# Fitting a minibinder to an Enterococcus phosphoribosyltransferase domain

Let's begin with the surface the binder covers: a patch of loops and neighbouring helices on a phosphoribosyltransferase domain-containing protein from Enterococcus. It mixes charged side chains, hydrophobic ones and exposed backbone. Our binder has 65 residues, forming two helices joined by a long loop.

Here is the target: MLNNRALFEYSDGFQEWIEFFKFKGDYQRRFAFSTELKEALSAYPHYTICPLPLSEERFGDRGFNQVSACLDAAGVTYFPLLKRKRHDTPQAGKKREERLQLQQPFEMAPDGKKMRASKVLLVDDVYTTGRTLFHAADCLLENGFTTVKSLTFAR

And here is the starting binder: MTIDELQAETNRLQAILVKEAPPEVQPGFDRSEPDAEKMKSEEGKELFRKFKRLYEELFEKLAAQ

Structure prediction before any mutation:
């Protein structure tokens, strides 16, 4: 079970923020809780901060990674250790074996391949079932990292 | 520099650089690729180069833990 902390409850106020920021592209909202984010991160000394990567498709649609943007706004140094695997082939045309390989959506980014035995804090915007975070953590642990926790903006 | 000192200094430089970066590069501000030439001023370019050096040192120290 992944150790996760959330800054906020998923309230009506948070829902409004994420609607404007994430889906309407209101980039100025990246500053909304910089103080709270920095305070929460103070509990993780010497952790490597790793935002979950956005897929190339979603980056094209949105124009920014919502997690990285908030970390940037808070003045937090982070390391993109993971990237999402490419999904160029439509899923309907894939064989069963290829579909099973897509169950893990993450792979190590170049910087992640250079790092060993490090404590990582994964950062994402919303914790729902935790499945995406579990896949990200599994990728890191399989590649030599020793401790993986997560922080989300809401839950 | 220690990990604590590197984290503090890279955090400080990043906060400055985020304010200095042109709007068109802020969402894609890529820590893995040098892009000092996109900063508005020569001072900003110098700070970005310093940030990248310390970022790499911090990365190496975290990796060695």
């Amino acid at each position: 079970m992944l150790n996760n902390r959330a800054l906020f409850e998923y309230s009506d106020g948070f829902q409004e923020w994420i609607e404007f920021f994430k889906f309407k592209g209101d980039y100025q909202r990246r500053f909304a809780f910089s103080t709270e984010l920095k305070e929460a991160l103070s509990a993780y000394p010497h952790y490597t901060i790793c935002p979950l990567p956005l897929s190339e498709e979603r980056f094209g649609d949105r124009g920014f990674n919502q997690v990285s943007a908030c970390l940037d706004a808070a003045g937090v140094t982070y390391f993109p250790l993971l990237k999402r695997k490419r999904h160029d082939t439509p899923q309907a045309g894939k064989k069963r074996e290829e579909r099973l390989q897509l169950q893990q959506p993450f792979e190590m980014a170049p910087d992640g391949k250079k790092m060993r035995a490090s404590k990582v804090l994964l950062v994402d915007d919303v914790y729902t079932t935790g499945r995406t975070l579990f896949h990200a953590a599994d990728c890191l642990l399989e590649n030599g990292f020793t401790t993986v926790k997560s922080l989300t903006f809401a839950r | 520099m220690t990990i604590d000192e590197l984290q503090a200094e890279t955090n400080r430089l990043q906060a400055i650089l985020v304010k200095e970066a042109p709007p068109e590069v802020q969402p894609g501000f890529d820590r893995s690729e040098p892009d000092a030439e996109k900063m508005k001023s020569e001072e900003g370019k110098e700070l970005f180069r310093k940030f990248k050096r310390l970022y790499e040192e911090l990365f190496e120290k975290l990796a060695a833990q």

Every structure and effect is computed rather than measured, with outcomes judged by how the predicted interfaces compare. Each trial starts from the best design so far and is ranked against it, and only an improvement is carried forward. Substitutions are always in the binder, and they come in pairs that share one outcome.

## The first helix and the contacts around it

Trial 1 makes N11E and R31H, and predicted affinity holds about level, so neither is kept. Binder N11 hydrogen-bonds to the side chain and backbone of target T77; glutamate trades those bonds for a salt bridge with target K38. Binder position 31 gives up its salt bridge with target D72 and rests against target Y78. Gains and losses may simply cancel.

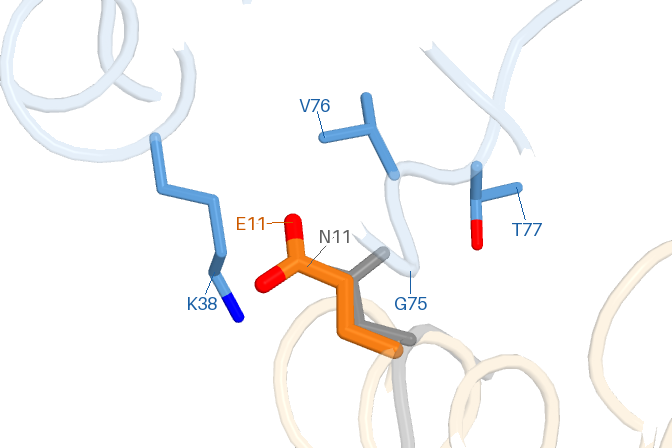
N11E near target K38 and T77, with the old side chain gray, the new one orange and target residues blue. Only one of the repeated predictions is pictured each time, with dashes for its possible hydrogen bonds; the description keeps to bonds found in a majority of the models.

In trial 2, Q26F with Y55R ranks better, and we keep both. Binder position 26 loses a hydrogen bond to target R30, and the phenylalanine only grazes target Y27 and D72. The arginine does what the tyrosine did, lying against target T77 and F79 and bonding to the backbone of target Y78. These contacts offer no clear reason for the gain.

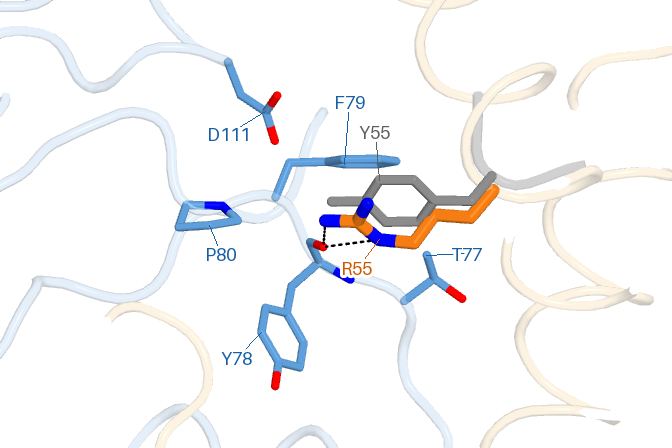
Y55R beside target T77, Y78 and F79.

Trial 3, Q7Y with G44A, is predicted to boost binding and becomes the best design so far. Where glutamine hardly reached the surface, tyrosine hydrogen-bonds to the backbone of target Y47 and leans on target T77. Binder position 44 has no lasting contact either way, but alanine generally favors a helix more than glycine does, so both substitutions could contribute.

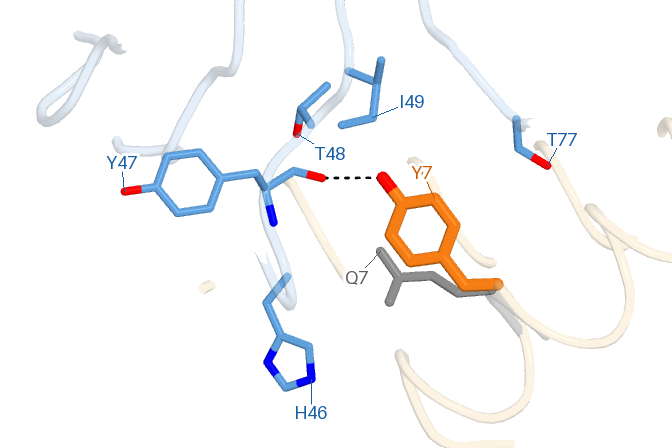
Q7Y beside target H46, Y47 and T77.

## The second helix and the connecting loop

With D30L and L62Q in trial 4, predicted affinity falls sharply. Binder L62 sits against target H46, T48 and F79, whereas glutamine makes only glancing contact. A polar amide is probably a poor replacement for leucine next to that phenyl ring. Binder position 30 had little contact to lose.

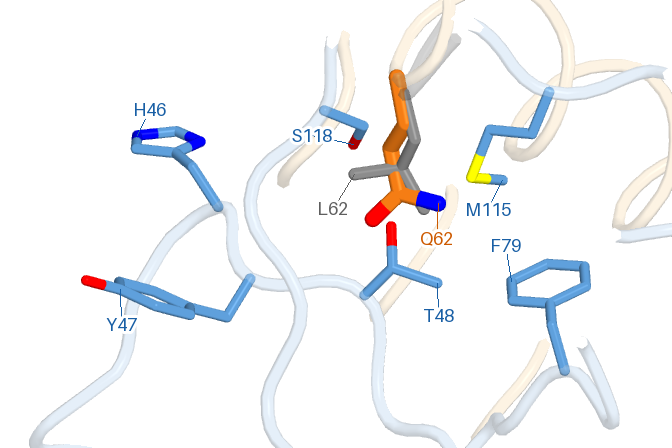
L62Q among target H46, T48, F79 and M115.

Trial 5 combines Y7H and F29L and comes out far behind in the prediction. The shorter histidine loses the tyrosine's bond to target Y47 and its contact with target T77, which suggests that reach matters here. In the binder's loop, position 29 moves from target P80 to target Y78, so a rearranged loop may share the cost.

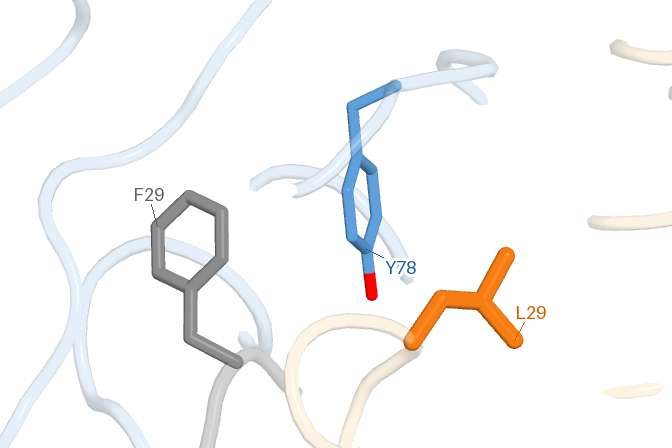
F29L near target Y78, with the old binder laid onto the new pose.

Trial 6 brings K19S and F59I, and the pair ranks far worse. Binder K19 only brushed target F31, but binder F59 was nestled among target F79, D111, K114 and M115. A branched isoleucine may fill that space less well than a flat ring. The variant cannot be placed reliably, so we have no new contacts to check this against.

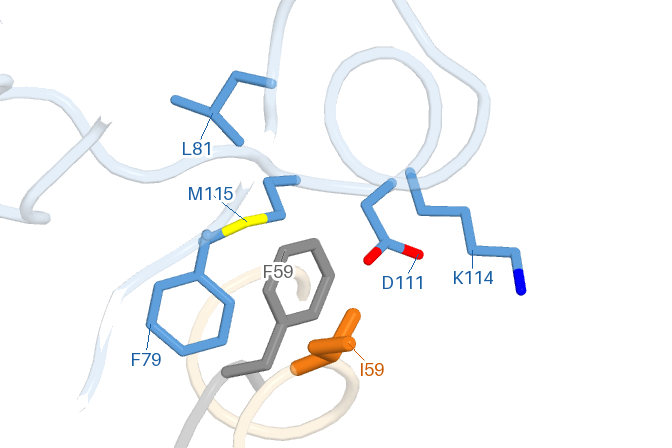
F59I with target F79, D111, K114 and M115.

N11A and F29H, in trial 7, are predicted to diminish binding. Alanine has no polar side chain, so the asparagine's hydrogen bonds to target T77 disappear. Histidine leaves target P80 and just skims target Y78. Each position loses contact, and either could explain the drop.

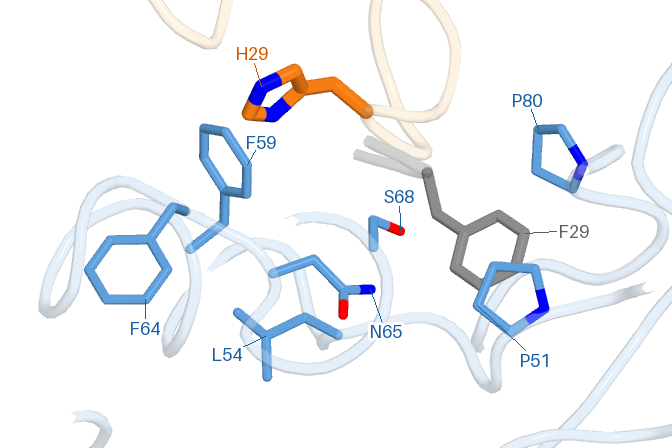
F29H with target F64, N65, S68 and P80.

Trial 8, D4S with A63M, is markedly inferior by the score. Binder D4 had hydrogen-bonded to target H46, and binder A63 fitted against target M115. Serine may be too short for the first job and methionine too bulky for the second, although the variant's placement is uncertain.

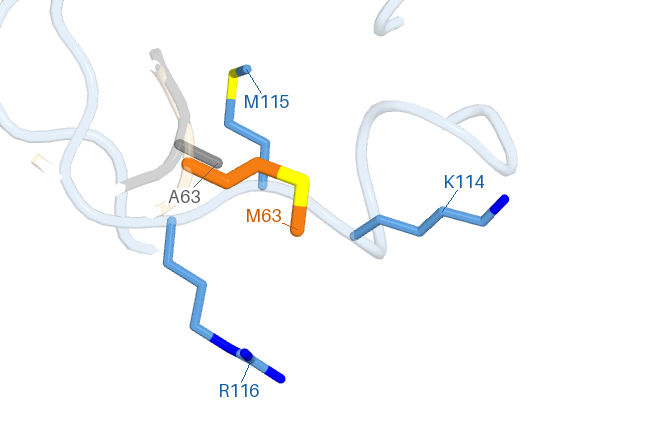
A63M, laid onto the earlier pose, near target K114, M115 and R116.

For trial 9 we have A15L and D30K, and the design ranks worse. Leucine gains contact with target G75, while lysine only brushes the target's own F59. The contacts don't account for the loss, though reversing a charge might disturb the binder's loop.

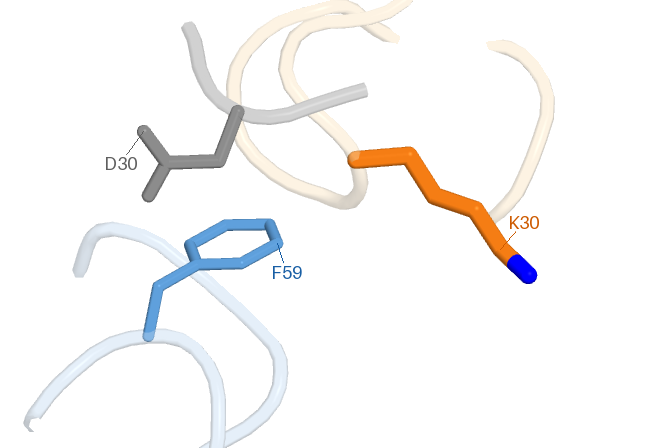
D30K near target F59, with the old binder laid onto the new pose.

## The middle of the first helix

Trial 10 introduces N11D and Q14K. Predicted affinity rises, and both are carried forward. Aspartate keeps the hydrogen bonds to target T77 and adds a salt bridge with target K38; recall that the longer glutamate made that bridge but lost those bonds. Lysine turns a hydrogen bond with target D72 into a salt bridge and still bonds to the backbone of target V76. The matched charges plausibly outweigh the loss of hydrogen bonds from binder D4 and Y7 to target H46 and Y47. Binder L62 also gains contact with target M115 and R116.

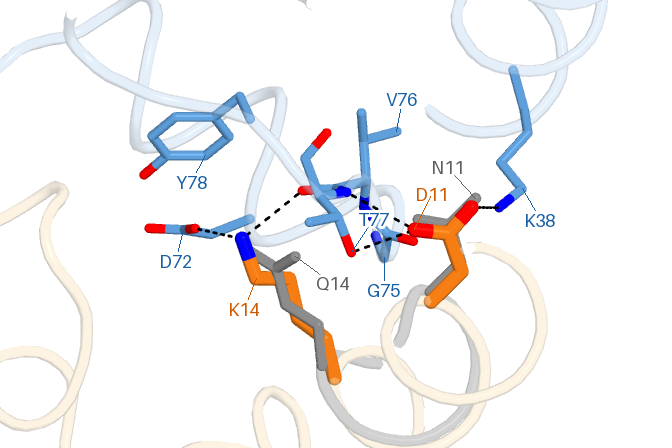
Q14K and N11D facing target K38, D72, V76 and T77.

Trial 11 restores two starting residues through K14Q and F26Q, and it comes out well behind in the prediction. At target D72, the salt bridge from binder position 14 reverts to a hydrogen bond, and the packing from binder position 26 fades to a light touch. The bonds to target H46 and Y47 return, but apparently cannot compensate.

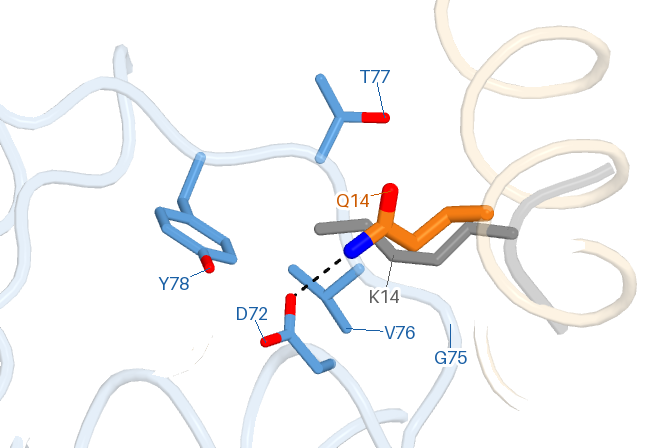
K14Q beside target D72, G75 and V76.

In trial 12, D11E and F29V are predicted to diminish binding greatly, and no dependable arrangement emerges. Binder D11 had linked target K38 and T77, while binder F29 had come to lie on target Y27 and F64. Glutamate seemed tolerated in trial 1, so the lost ring is a suspect, but that was a different background.

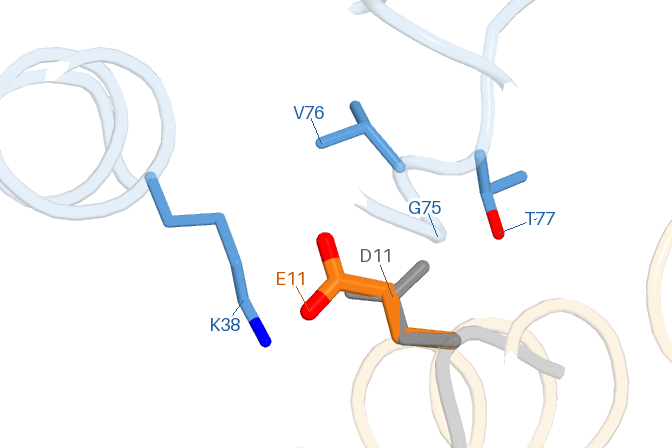
D11E near target K38, G75 and T77.

## The loop and the helices on either side

Trial 13 pairs G28Y with F59M and ranks much worse. Binder G28 used its backbone to hydrogen-bond with target N65 and D72; tyrosine loses those bonds and rests on target F59. Glycine may permit a turn that larger residues resist. The methionine keeps the same target neighbours as the ring it replaces, though perhaps with a poorer fit.

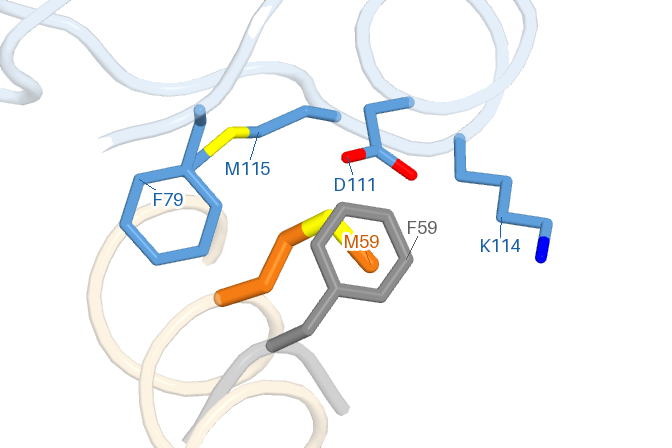
F59M among target F79, D111, K114 and M115.

With K14Y and G28H in trial 14, predicted affinity falls steeply. The new contacts are too uncertain to read, but both original residues engaged target D72. Losing the positive charge and the flexible glycine together probably undermines that site.

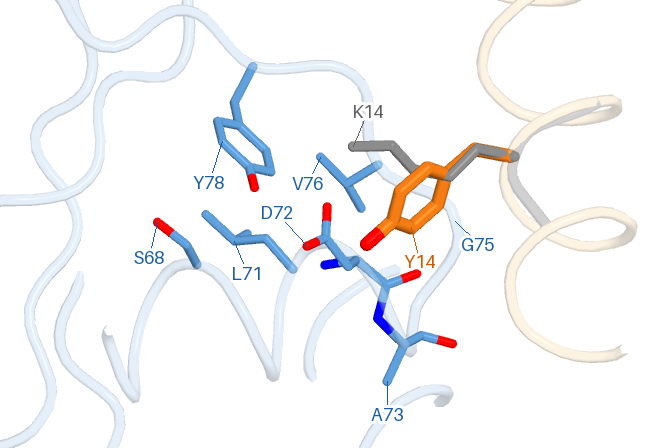
K14Y, laid onto the earlier pose, near target D72, G75 and V76.

Trial 15, P23H plus F59K, is far inferior by the score and yields no trustworthy placement. Binder P23 had rested on target Y27. Lysine would put a charge where the binder's phenylalanine met target F79 and M115, and burying it there is likely costly, even with target D111 nearby.

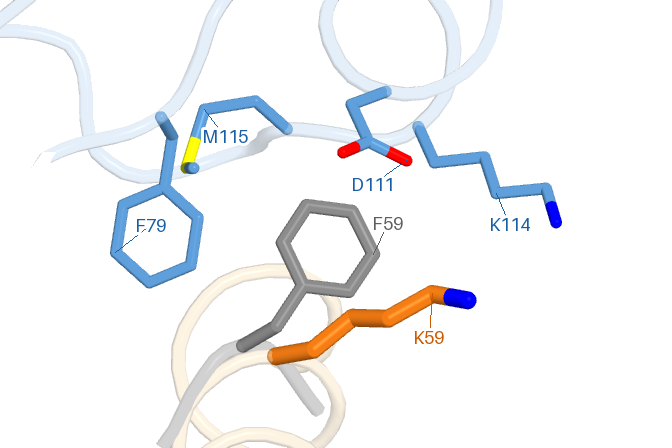
F59K, laid onto the earlier pose, with target F79, D111, K114 and M115.

K14N and F26P make up trial 16, which comes out far behind in the prediction. Asparagine is short and neutral, so it cannot replace the salt bridge to target D72. Proline removes the ring that touched the same residue and restricts the loop's backbone. Either could matter, but the binder's position is unresolved.

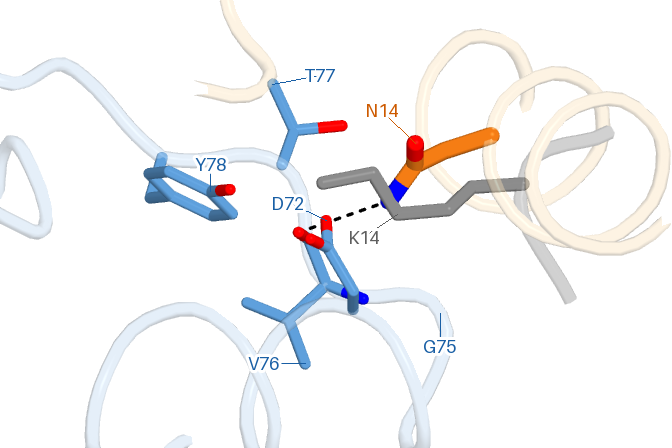
K14N beside target D72, G75 and V76.

In trial 17, T10R and A63W rank far worse, with no reliable fit to inspect. Binder T10 had both touched and hydrogen-bonded to target T77, while binder A63 lay just beside target K114, M115 and R116. Both replacements are much larger, so crowding is a reasonable guess.

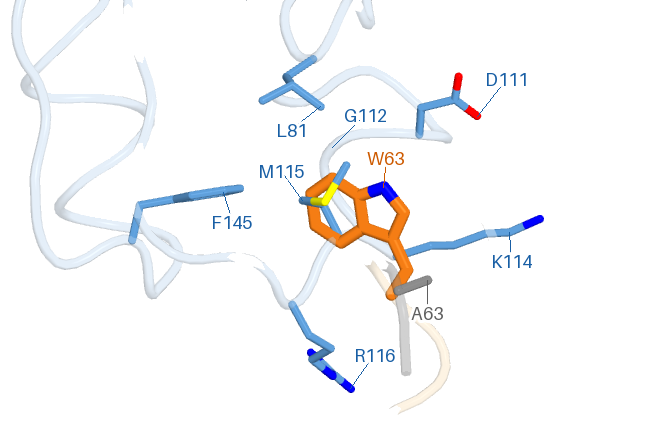
A63W, laid onto the earlier pose, near target K114, M115 and R116.

## The whole interface

The best design overall comes from trial 10 and carries Q7Y, N11D, Q14K, Q26F, G44A and Y55R. It ranks far better than the start, and its interface is predicted with confidence.

Here is its sequence: MTIDELYAETDRLKAILVKEAPPEVFPGFDRSEPDAEKMKSEEAKELFRKFKRLREELFEKLAAQ

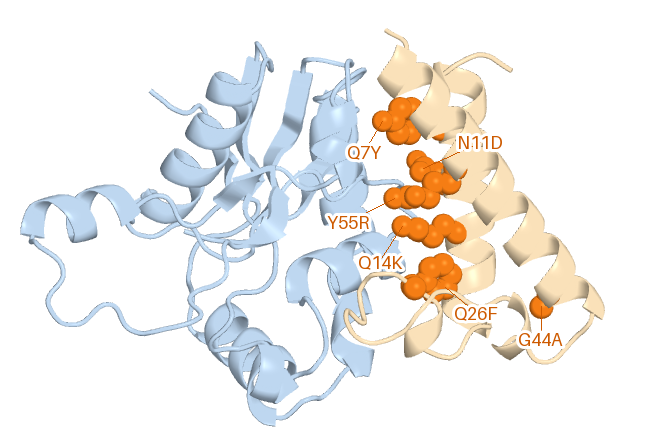
The final complex, with the target pale blue, the binder pale orange and side chains that differ from the start as orange spheres.

So what does this target want? Remembering that our evidence comes in pairs, the predictions favor a first helix with tyrosine at 7 and threonine at 10 against target T77, a short acidic residue at 11 joining target K38 and T77, and lysine at 14 facing target D72. In the binder's loop, they favor glycine at 28 between phenylalanines at 26 and 29. On the second helix, arginine suits position 55, reaching the backbone of target Y78, while phenylalanine at 59 and leucine at 62 cover target F79 and M115.

The predictions discourage designs that remove the charge at binder position 14, replace the loop's glycine or phenylalanines, put polar side chains at 59 or 62, or add bulk at 10 or 63. At 59, even the designs with other hydrophobic residues fall well behind, so the phenyl ring remains the favored choice.